How can a small protein cover a surface where exposed aromatic and aliphatic side chains lie among charged ones? This site on a toxin from Trueperella poses that problem: burying nonpolar groups is generally favorable, while stripping water from a charge is costly. The starting design, a 94-residue minibinder, meets the site with its first and fourth helices.

Target sequence: MKLHASARKHQVNQGLTDDGIILAAEFALWVEPLDDENPQRELRLGFDDAGRLLETVVLIFDSGNELIIHAMKARPQYIALLP

Starting binder: KKRRRRLLYNLERFIRNLARQFSSYPAFREFSRRYKEARRDERALQELARDLAALFRELAREAERRGDSSRASLYGTFAMTLEYFLEMLRRLRR

Co-folded model of the target and the binder:
């Protein structure tokens, strides 16, 4: 899984790391498809290595390759998706 | 109904990824087998999640004792995530 530069937009400001973002996306507890396009976009909620709940958006290519294009601390509207 | 199914799918996915990540660890060999047998078996999957959370809690304590804070944090995060799955599944049964 790779990290696009656009996913680092909030990284310094929120104290996130590349490895923490990848962990949250790879080991997500919630995955929600955003569209049926190609590549498909998924919204994921998962914890980073510091126990912070992150929201990520992942592009999924036909090859099976995945690219993280957005990452930040999960906003309340997405936390509300959890039961 | 649909939220519960999605949650179970996500739990299964999470455990599958753990099995792949830790495939070379002897302690996880039994859990990999249990995962393959627990597919589409909600009760077996939840029991596996409980046992994995307990395992990661123990591994986190061991890592803390040896001063490996990175491993302690990682294992603690996996345990917390599994416990969160179980809590969400409990809420959706009510």
């Amino acid at each position: 899984m790779k990290l696009h530069a656009s996913a680092r937009k909030h990284q310094v400001n929120q104290g996130l790391t590349d490895d923490g973002i990848i962990l949250a996306a790879e080991f997500a507890l919630w995955v929600e498809p955003l569209d049926d396009e190609n590549p498909q976009r998924e919204l994921r909620l998962g914890f980073d290595d510091a126990g912070r709940l992150l929201e990520t958006v992942v592009l999924i290519f036909d090859s099976g390759n995945e690219l993280i294009i957005h990452a930040m601390k999960a906003r309340p509207q997405y936390i509300a998706l959890l039961p | 109904k649909k939220r519960r199914r999605r949650l179970l799918y996500n739990l299964e996915r999470f455990i599958r990824n753990l099995a792949r990540q830790f495939s070379s660890y002897p302690a996880f060999r039994e859990f990999s087998r249990r995962y393959k047998e627990a597919r589409r078996d909600e009760r077996a999957l939840q029991e596996l999640a409980r046992d994995l959370a307990a395992l990661f809690r123990e591994l986190a304590r061991e890592a803390e004792r040896r001063g490996d804070s990175s491993r302690a944090s990682l294992y603690g995060t996996f345990a917390m995530t599994l416990e969160y799955f179980l809590e969400m599944l409990r809420r959706l049964r009510r």

All structures and outcomes here come from computation, not from laboratory measurement. Each candidate makes a substitution in the reference, the best binder so far.

What happens with T to V at position 77? In helix 4, the threonine rests against target F47 and hydrogen bonds to the backbone of D48. The modelled interaction gets stronger, and this candidate becomes the reference. Valine lies against target D49, suggesting that a small nonpolar group suits this spot even without the hydrogen bond.

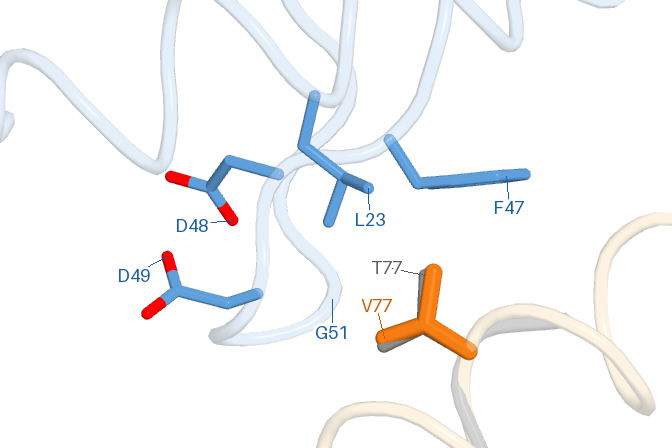
T to V at position 77 near target L23, F47, D48, D49 and G51, with the old side chain gray, the new one orange and target residues blue. Here and below, any dashes link polar atoms that lie close in one sampled model; the description keeps to bonds found in a majority of the models.

How about V to E at position 77, replacing the valine that touches target D49? Predicted affinity is much lower, so valine stays. Glutamate only grazes target F47, D48 and G51, and the binder's contacts from F78 to target L23 and from M80 to target F47 disappear. A negative charge is probably unwelcome beside two aspartates.

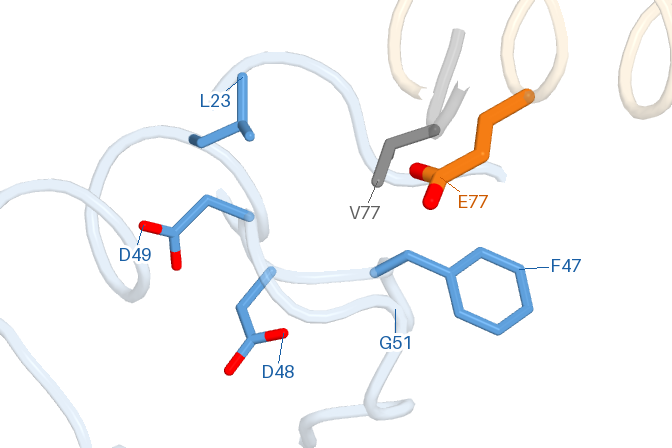
V to E at position 77, beside target F47, D48, D49 and G51.

What does T to I at position 81 do? This helix 4 threonine touches target L29. The candidate ranks lower and is set aside. Isoleucine meets target F47 instead, while binder M88 and L92 lose target P83, so the extra bulk may shift how the helix sits.

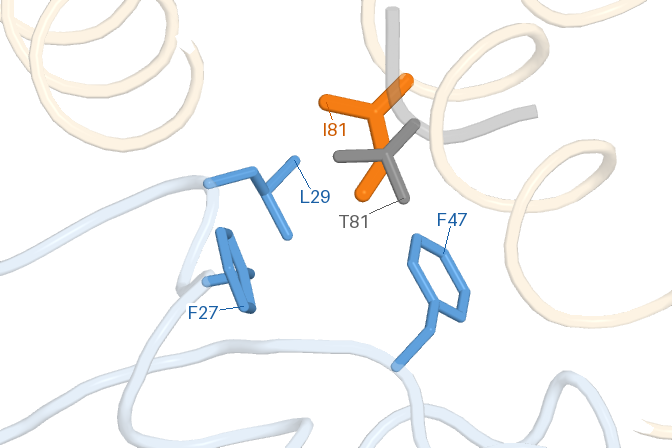
T to I at position 81, with target F27, L29 and F47.

How does F to M at position 78 fare, where the ring spans target L23 and F27? The substitution is predicted to be neutral, leaving the reference unchanged. Methionine loses target L23 but keeps F27, and new contacts elsewhere may compensate.

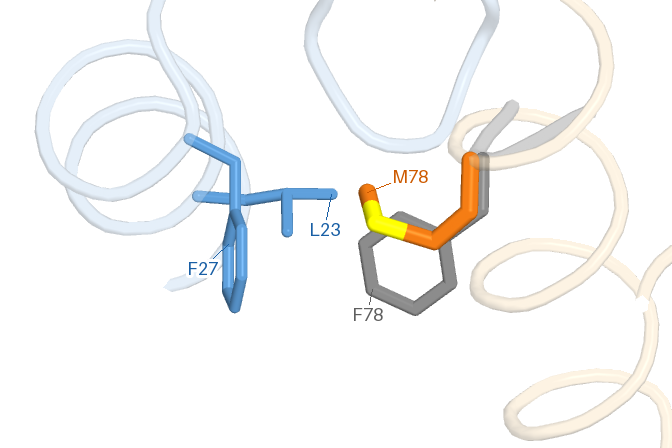
F to M at position 78, with target L23 and F27.

In helix 1, what follows from L to K at position 18, where leucine lies against target F27? The modelled interaction gets much weaker, and leucine is kept. Lysine still reaches the ring, but binder N17 loses its hold on target E26 and F27. A charge in this nonpolar cluster is the likely problem.

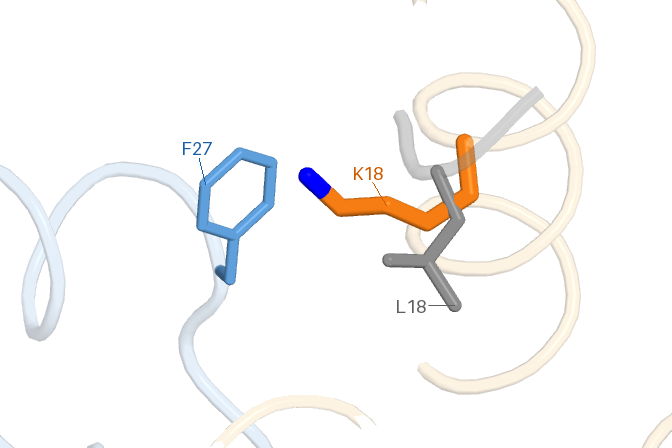
L to K at position 18, next to target F27.

What about N to R at position 17? The asparagine touches target F27 and hydrogen bonds to the backbone of E26. This candidate ranks higher and takes over as the reference. Arginine preserves both contacts and adds a salt bridge to target E66, which apparently outweighs its closeness to the positive target R44.

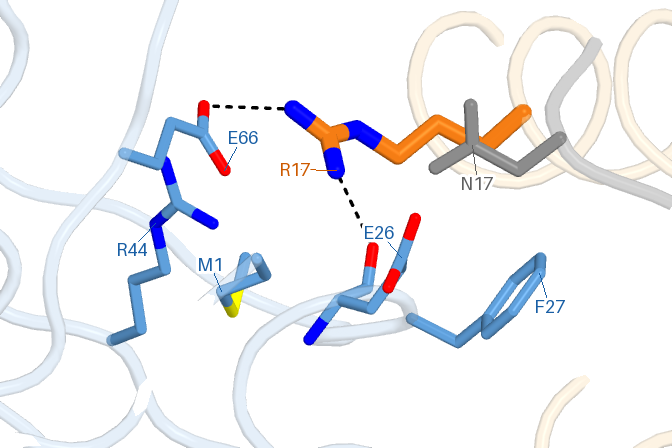
N to R at position 17, among target M1, E26, F27, R44 and E66.

Does L to N at position 92 matter? Near the end of helix 4, the leucine rests on target P83. Predicted affinity is about the same, and the reference stands. Asparagine hardly reaches the proline, suggesting that this peripheral contact contributes little.

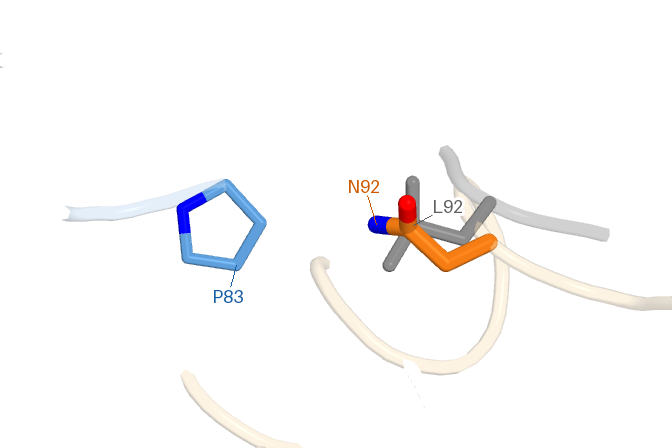
L to N at position 92, near target P83.

What is the effect of F to G at position 85, whose ring meets target L29? It is predicted to be highly damaging and is dropped. Glycine makes almost no contact with that leucine. Removing the ring probably leaves a cavity, and glycine may also destabilize the helix.

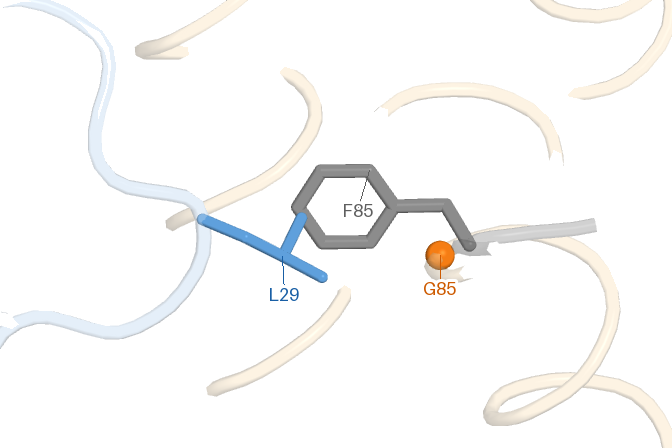
F to G at position 85, with target L29.

Where does F to L at position 14 rank? This helix 1 phenylalanine sits against target F27. The candidate ranks lower, so phenylalanine remains. Leucine still touches the target ring, but binder N10 loses target L29, and binder R13 loses its hydrogen bond to the backbone of target A28. A broad aromatic face may fit better here.

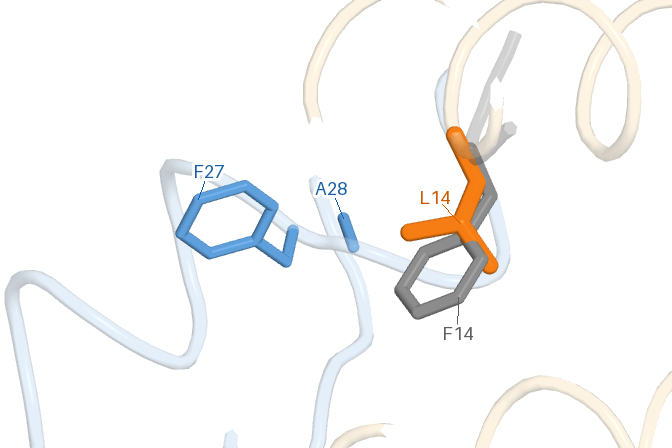
F to L at position 14, with target F27 and A28.

What comes of Y to V at position 84, where the helix 4 tyrosine contacts target L29 and L82? The substitution is predicted to be beneficial and enters the reference. Valine keeps target L29 and trades L82 for F47, while binder M88 gains contact with target L29. A smaller side chain may let the helix settle more snugly.

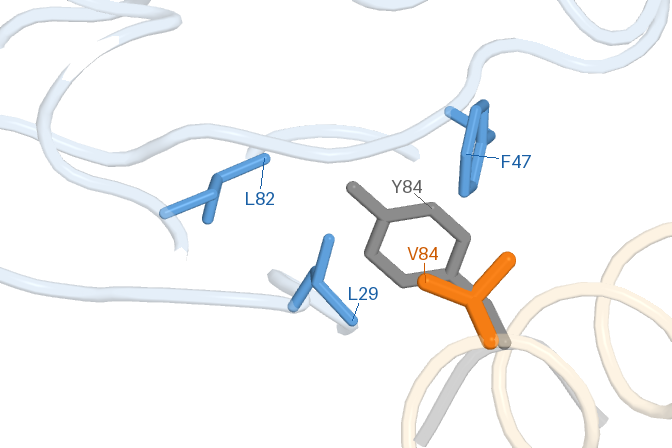
Y to V at position 84, among target L29, F47 and L82.

How does the binder respond to L to R at position 7, where leucine in helix 1 leans on target W30? Predicted affinity is far lower, and the candidate is discarded. Arginine only brushes target W30 and L81, and binder V84 and L92 lose contacts too. The indole seems to need a compact nonpolar partner here.

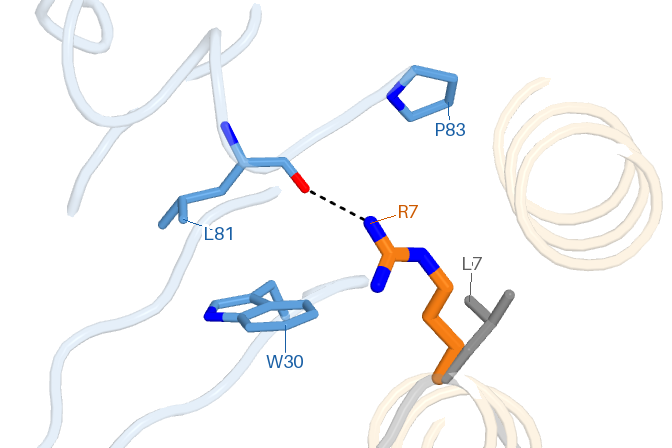
L to R at position 7, near target W30, L81 and P83.

With V84 now in the binder, what does F to L at position 14 do? The phenylalanine still faces target F27. Again the modelled interaction gets weaker, and the reference holds. Leucine retains that contact and binder R17 gains a salt bridge to target E26, so the contacts alone do not explain the result. The repeat supports a preference for the ring.

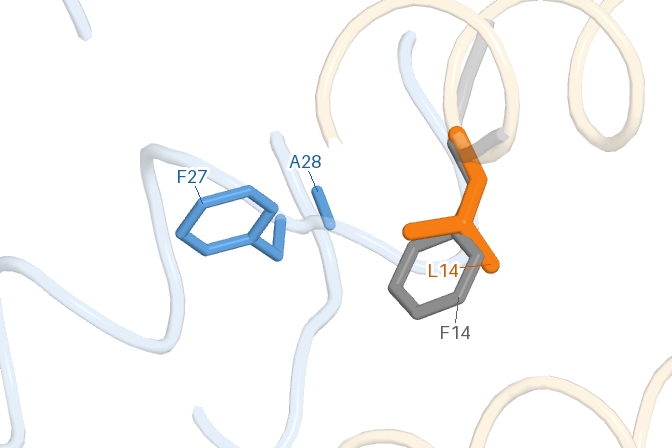
F to L at position 14, shown beside target F27 and A28.

What happens with S to R at position 70, a helix 4 serine with no consistent target contact? The ranking is essentially unchanged, and serine stays. Arginine forms a salt bridge with target D19, but competition from water and the cost of ordering a long side chain may cancel its value.

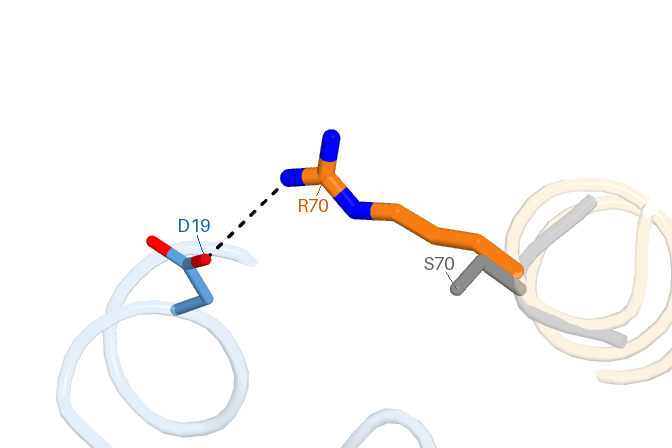
S to R at position 70, with target D19.

And V to T at position 84, where valine touches target L29 and F47? This is predicted to be tolerated, with no gain, so the reference keeps valine. Threonine holds only target L29. Since the two side chains are similar in shape, compactness may matter more here than polarity.

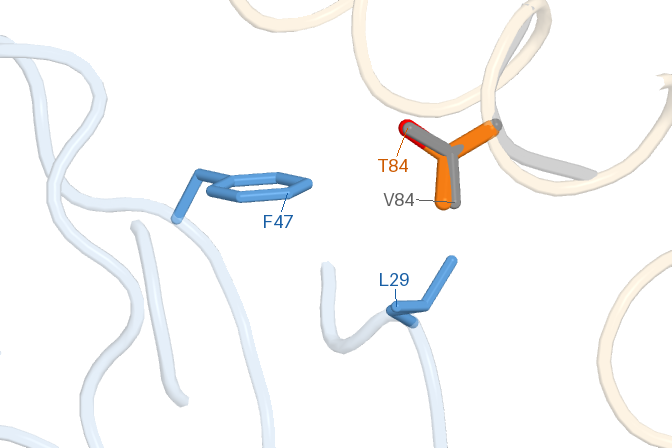
V to T at position 84, with target L29 and F47.

How does L to V at position 18 compare, replacing the leucine against target F27? Predicted affinity holds about level, and the substitution is not carried forward. Valine also reaches the ring. Together with the lysine result, this suggests that nonpolar character counts for more than length.

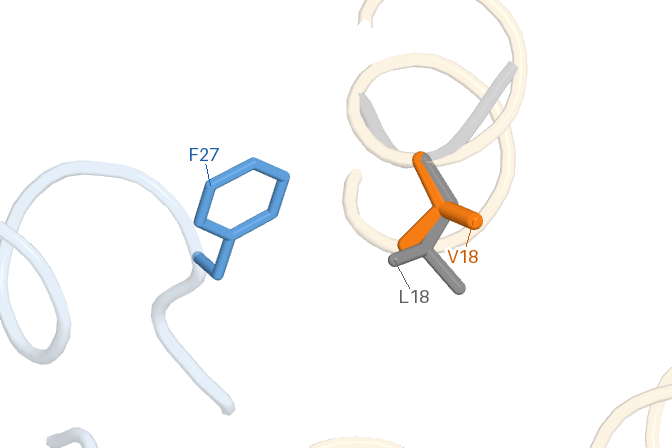
L to V at position 18, beside target F27.

What does L to I at position 74 change, where helix 4 meets target L23? It is predicted to be neutral, and leucine remains. Isoleucine makes the same contact, so either isomer appears to supply enough nonpolar surface.

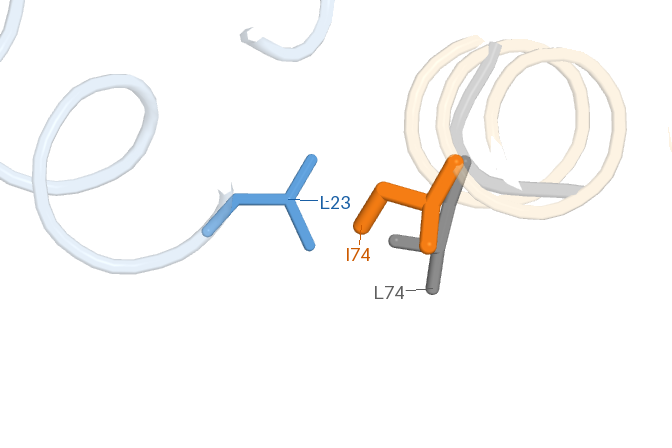
L to I at position 74, beside target L23.

The best design overall combines T to V at position 77, N to R at position 17 and Y to V at position 84. It ranks far higher than the start, and its interface is predicted with confidence.

Final binder: KKRRRRLLYNLERFIRRLARQFSSYPAFREFSRRYKEARRDERALQELARDLAALFRELAREAERRGDSSRASLYGVFAMTLEVFLEMLRRLRR

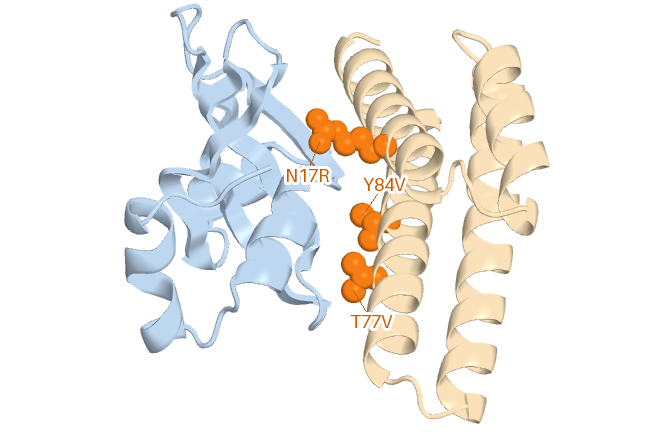
The final complex, with the target pale blue, the binder pale orange and side chains that differ from the start as orange spheres.

What does this target want from a binder? The predictions favor close nonpolar packing around target F27, L29 and W30. On the binder, that means an aromatic ring at position 14, leucine or valine at 18, leucine at 7 and the bulk of phenylalanine at 85. Near target F47, they favor compact side chains: valine at 77, threonine at 81 and valine or threonine at 84. Arginine at 17, which reaches target E66, is the favored added charge, whereas a salt bridge from position 70 brings no predicted gain. Binder positions 74, 78 and 92 allow some latitude.

The predictions argue against placing an acid beside target D48 and D49, putting a positive charge at binder position 7 or 18, enlarging position 81, or removing the ring at 14 or 85.